A glutamate on the face of a helix, met by three antibody loops at once, marks the center of this site on an ArnR1-like winged helix-turn-helix domain-containing protein from unclassified Candidatus Bathyarchaeota. The binder is an antibody Fv. All structures and affinity changes here come from evaluating computer models, not from measurement.

Target sequence: MPSMIRRDRHDIIIDILRKAASGTRKTRMMSDVGLSYTQAKQYLDVLLNNGLLETIEKRRLRTTKKGLEFLEKCSECFLFSWEKQRRKAASK

Starting Fv: VH: EVKLEESGAELVRPGASVTLSCAASGYTFTDYFIHWVKQPPVGGLEWIGTLFPEKGLTAYNQNFKGRATLTADKSSSTAYMELRSLTSEDSAVYYCTRGGIPDSSGSSYDSREYWGQGTSVTVSS VL: DIQMTQSPSSLSASLGGKVTITCQSSQDIAVFIGWYQHKPGKGPRLLIHYASYLEPDIPSRFSGSGSGRDYSFSISNLEPEDTATYYCLQKYSAPLTFGAGTKLELK

Binder residues carry HC or LC for heavy or light chain, and unprefixed residues belong to the target. Numbering runs sequentially along each chain. Each candidate is built on the baseline, the best design so far.

The first candidate combines HC Y109G with LC Y53T/A94I, and its predicted affinity is far lower. In the baseline, HC Y109 hydrogen-bonds to E69, LC Y53 lies against K65, and LC A94 meets L79 and W82. Glycine cannot supply a side-chain hydrogen bond, but the new complex is too uncertain to show what replaces these contacts.

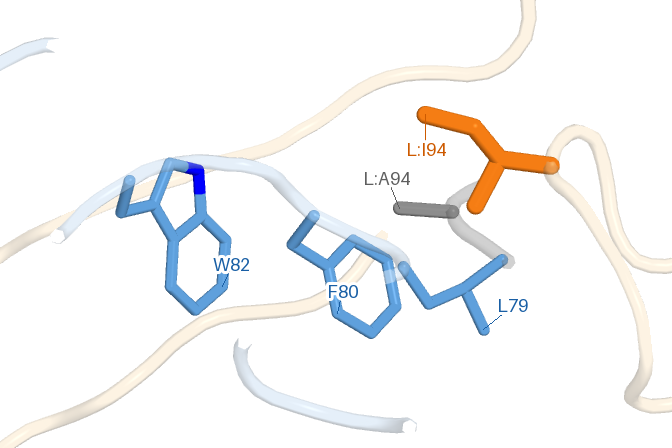
LC A94I near L79, F80 and W82, with the old side chain gray, the new one orange and target residues blue. Only one of the repeated predictions is pictured each time, with dashes for its possible hydrogen bonds; the discussion ignores those that don't recur across predictions.

With HC F33P and LC V31T/A94V, predicted affinity decreases sharply. HC F33 normally covers E76 and F80, and LC V31 touches L68. No reliable arrangement emerges, though proline may distort the heavy-chain loop. The starting design remains the baseline.

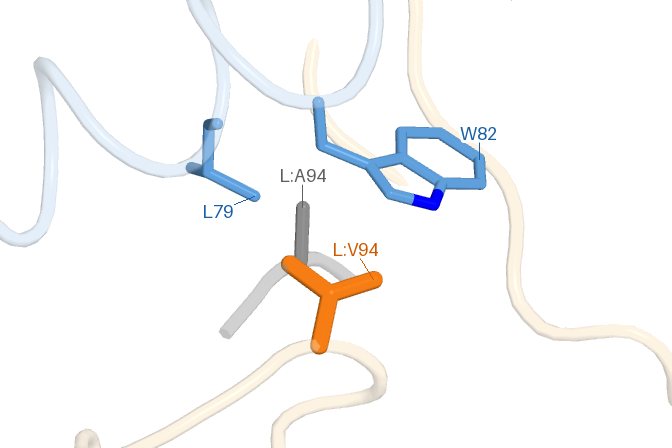
LC A94V beside L79 and W82.

HC I101V/S111Y with LC Y92N gives higher predicted affinity. The shorter HC V101 keeps E72 and K73 but releases E69, which HC Y111 now packs against where serine hardly reached. LC N92 replaces aromatic packing on R18 with a hydrogen bond. Together these gains appear to outweigh lost contacts with R86 and W82, and this becomes the baseline.

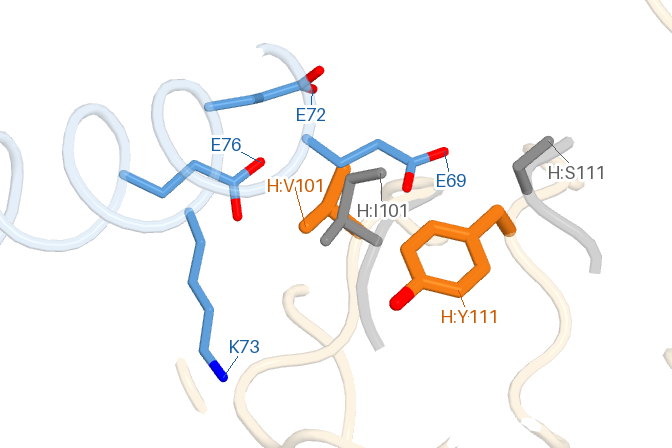
HC I101V/S111Y with E69, E72, K73 and E76.

For HC L57N with LC Y53E/N92W, predicted affinity is much lower. The mutations remove a leucine lying on F80 and W82, the ring against K65, and the asparagine bonded to R18. Any of these losses could matter, and the new side chains cannot be placed reliably.

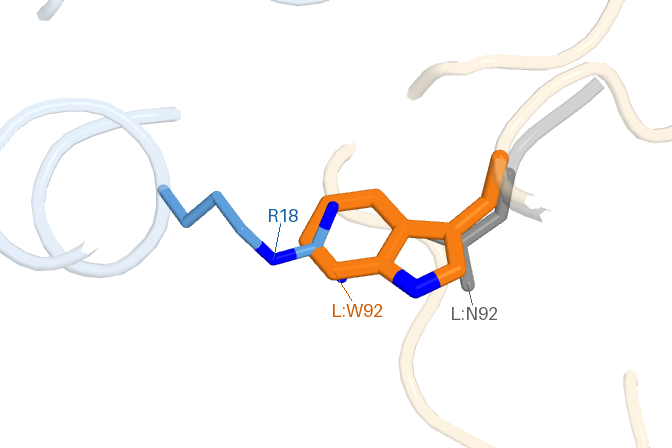
LC N92W near R18, laid onto the baseline's pose.

HC V101F with LC F32W/H49D decreases predicted affinity steeply. HC V101 sits on E72 and K73, LC F32 spans L68, L71 and E72, and the framework residue LC H49 only grazes K65. The two larger rings may crowd the helix, although no dependable model confirms this.

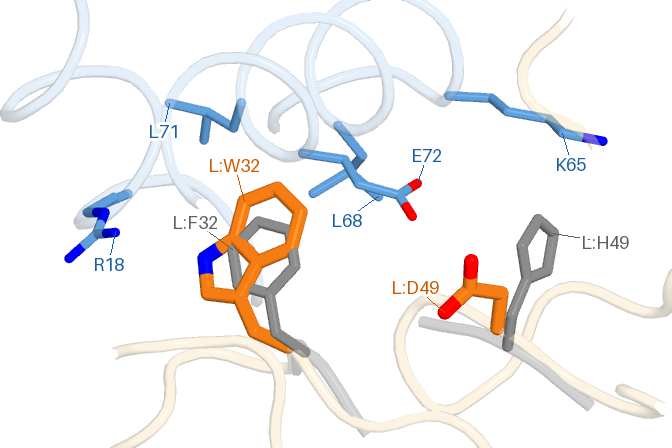
LC F32W/H49D with R18, K65, L68, L71 and E72.

Next come HC T58S and LC Y53W/A94L, and predicted affinity is far lower. HC T58 has little contact to lose, whereas LC Y53 rests on K65 and LC A94 on L79. The new geometry is unresolved. Three larger aliphatic residues at LC 94 have now accompanied large decreases, always alongside other mutations.

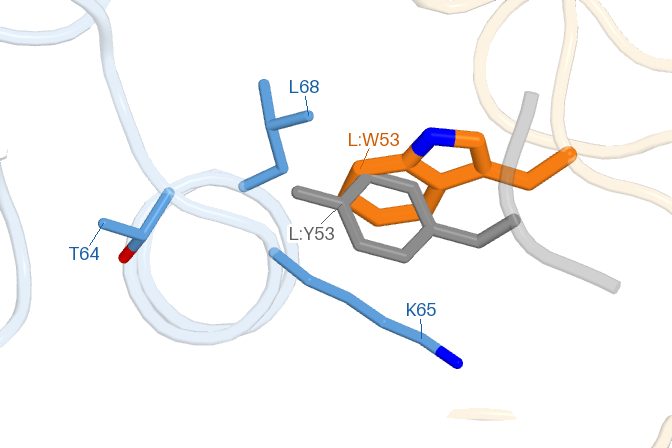
LC Y53W beside T64, K65 and L68.

Combining HC L51Y with LC Y50W/K91I greatly lowers predicted affinity. HC L51 and LC K91 are marginal contacts in this baseline, but LC Y50 lies across K65, L68, E69 and E72 and hydrogen-bonds to E72. Losing its hydroxyl is a plausible cost, though the candidate has no trustworthy pose.

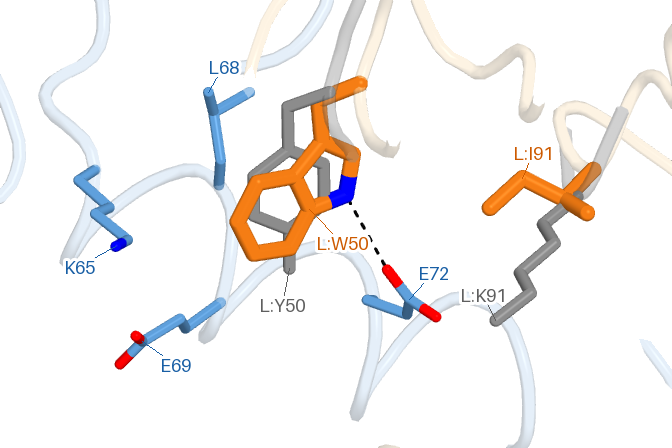
LC Y50W/K91I with K65, L68, E69 and E72.

With HC A59L/Y111R and LC Y50T, predicted affinity decreases. LC T50 retains almost none of the tyrosine's contacts. HC R111 leaves E69 for K73 and S75, while HC L59 keeps L79 but trades F80 for E83. The Fv shifts and HC V101 loses its packing, suggesting that the new contacts do not repay the old.

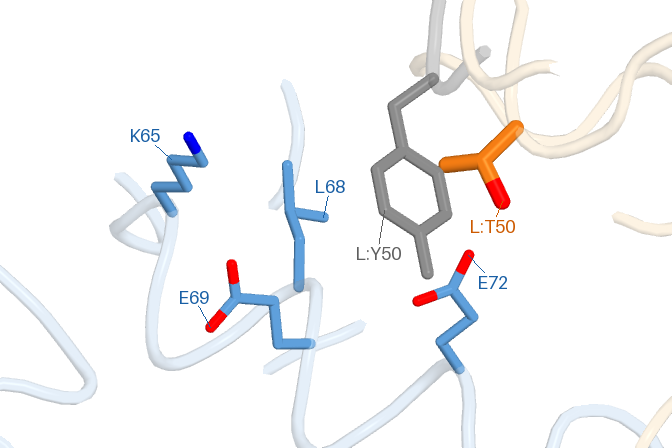
LC Y50T facing K65, L68, E69 and E72.

The candidate carrying HC F52N and LC F32P/A94D has lower predicted affinity. HC N52 still meets F80, and LC D94 still meets L79. LC P32, however, reaches only L68, where phenylalanine also covered L71 and E72. That smaller footprint may be the cost, despite new contacts from neighboring residues.

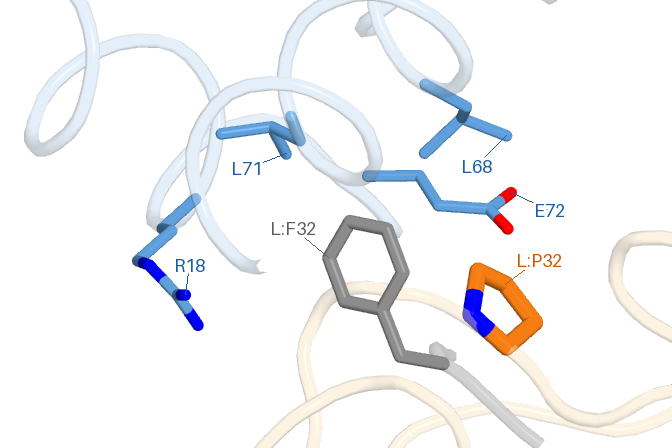
LC F32P with R18, L68, L71 and E72.

HC F33A/S104T with LC N92D leaves predicted affinity essentially unchanged. LC D92 turns the hydrogen bond to R18 into a salt bridge, HC A33 gives up E76 and F80, and HC 104 stays peripheral. Gains and losses may cancel, and the baseline stands.

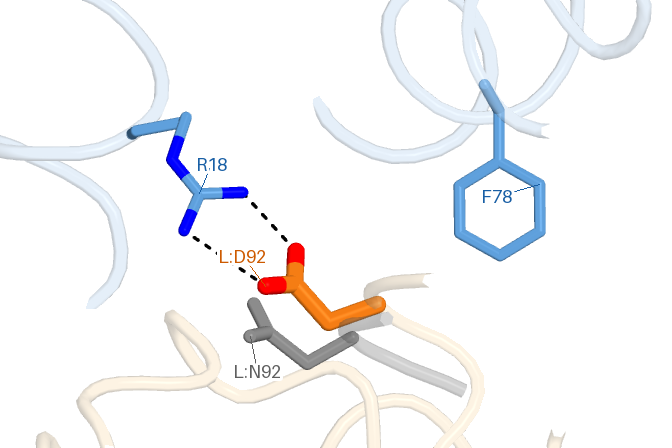
LC N92D with R18 and F78.

Under LC A30L/F32L/K91A, predicted affinity decreases markedly. Of the replaced residues, only LC F32 makes substantial contact. Leucine may be a poor substitute for its flat ring over L68 and L71, but the model is too uncertain to assign a cause.

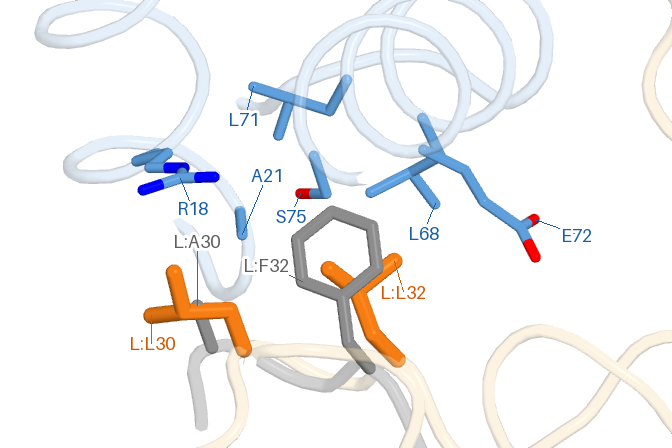
LC A30L/F32L with R18, A21, L68, L71, E72 and S75.

Under HC F33A/F52N/D103L, predicted affinity increases. HC A33 largely withdraws from E76 and F80, HC N52 keeps the contact with F80, and HC L103 brushes E76 where aspartate brushed K73 and R86. Elsewhere HC A59 gains E83, while HC K65 approaches the like-charged R86. These contacts do not readily explain the gain. All three mutations enter the baseline.

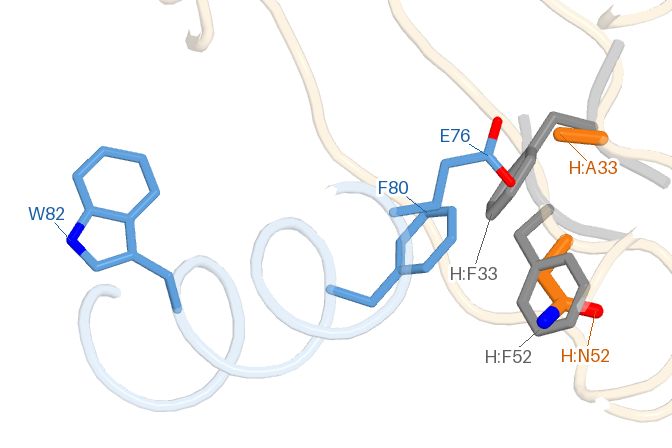
HC F33A/F52N near E76, F80 and W82.

HC Y111T with LC A30K/N92D yields far lower predicted affinity. Threonine loses the tyrosine's packing on E69 and its hydrogen bond to K73. LC D92 forms a salt bridge with R18, but LC K30 presses a positive charge against that same arginine. Repulsion and the missing ring probably outweigh the bridge.

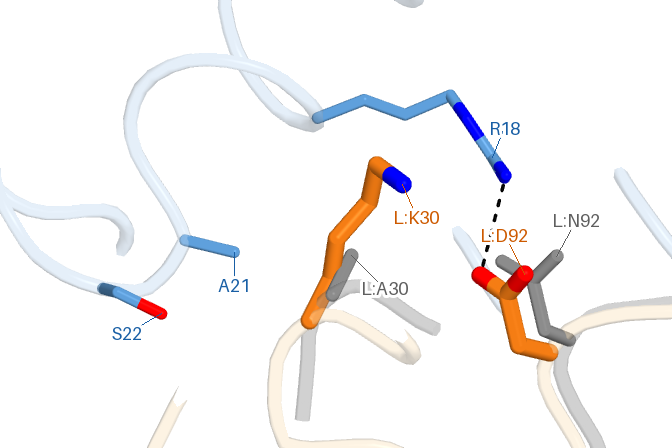
LC A30K/N92D with R18, A21 and S22.

When HC N52F/Y111S joins LC K91R, predicted affinity is lower. HC F52 extends from F80 to E76 and L79, and LC R91 gains a salt bridge to E72. However, HC S111 scarcely reaches the helix, and HC T50 and HC A59 lose F80. Added contacts in one place can evidently come with losses in another.

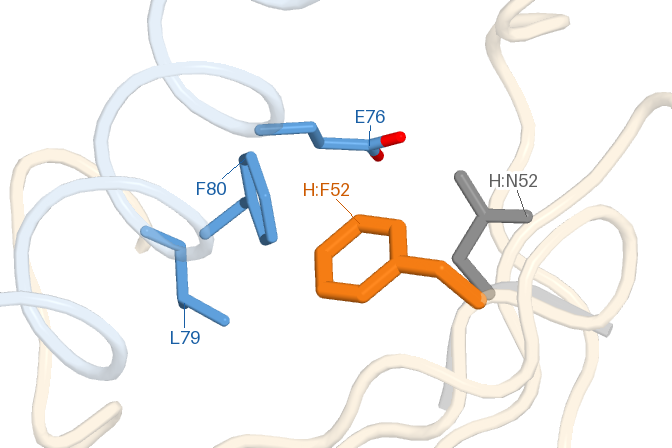
HC N52F against E76, L79 and F80.

HC P102T/Y111K with LC Y50D decreases predicted affinity. LC D50 puts a negative charge near E72, where tyrosine offered a hydrogen bond and broad packing. HC K111 leaves E69 and K73 to pair with E72, and HC 102 contributes little either way. The Fv shifts, shedding contacts with K65 and L68, which again suggests that the tyrosines help seat it.

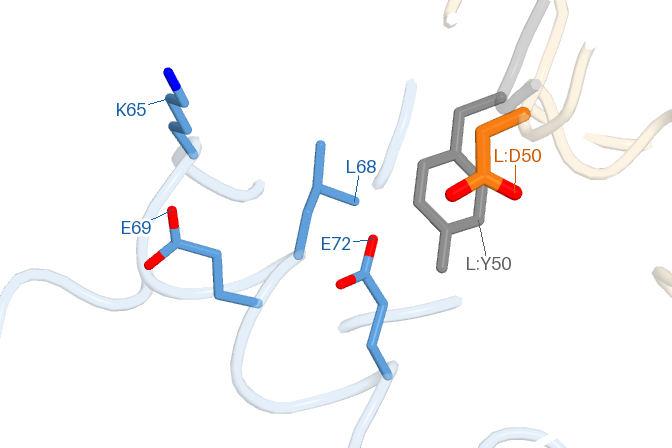
LC Y50D with K65, L68, E69 and E72.

With LC A30L/H49D/A94N, predicted affinity is higher. LC L30 packs against R18 and LC N94 against L79, both closing gaps left by alanine. LC D49 lies near the like-charged E72, but LC K91 now forms a salt bridge with that glutamate, which may offset the repulsion. All three mutations are kept. Two appeared earlier in candidates with large decreases, so a combination's result need not hold for each member.

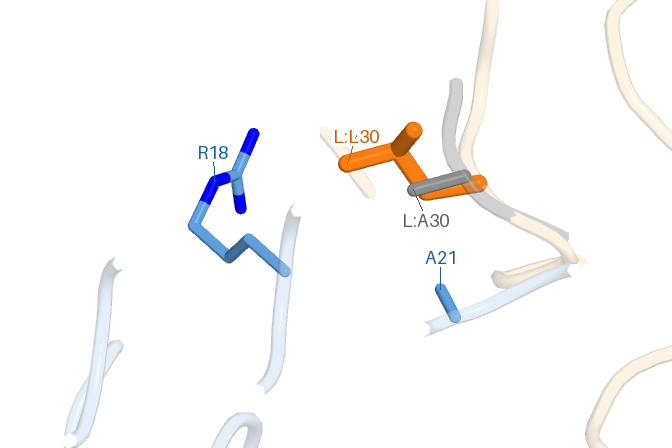
LC A30L beside R18 and A21.

The best design therefore carries HC F33A/F52N/I101V/D103L/S111Y and LC A30L/H49D/Y92N/A94N. Its predicted affinity is far higher than that of the starting Fv, and its interface is modelled with moderate confidence.

Final Fv: VH: EVKLEESGAELVRPGASVTLSCAASGYTFTDYAIHWVKQPPVGGLEWIGTLNPEKGLTAYNQNFKGRATLTADKSSSTAYMELRSLTSEDSAVYYCTRGGVPLSSGSSYDYREYWGQGTSVTVSS VL: DIQMTQSPSSLSASLGGKVTITCQSSQDILVFIGWYQHKPGKGPRLLIDYASYLEPDIPSRFSGSGSGRDYSFSISNLEPEDTATYYCLQKNSNPLTFGAGTKLELK

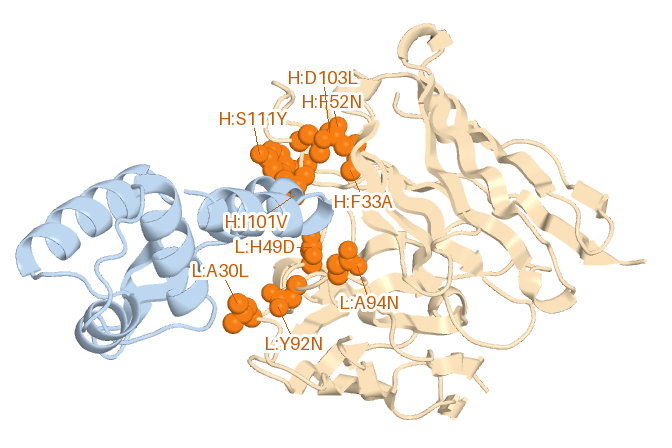
The final complex, with the target pale blue, the binder pale orange and side chains that differ from the start as orange spheres.

The predictions favor aromatic side chains along the helix from K65 to K73: LC F32 over L68 and L71, LC Y53 on K65, LC Y50 bonded to E72, and HC Y111 across E69 and K73. Tyrosine suits this surface because it can both pack on long charged side chains and hydrogen-bond to their tips. E72 also takes a compact HC V101 and a positive partner, LC K91. Near R18, the favored design has neutral residues, leucine at LC 30 and asparagine at LC 92. L79 and F80 are covered by the modest side chains of HC T50, HC N52, HC L57, HC A59 and LC N94.

The predictions argue against replacing LC F32, LC Y50, LC Y53 or HC Y111, placing a positive charge beside R18, or putting a larger aliphatic residue at LC 94. Because every mutation is tested in company, these preferences remain inferences from combinations.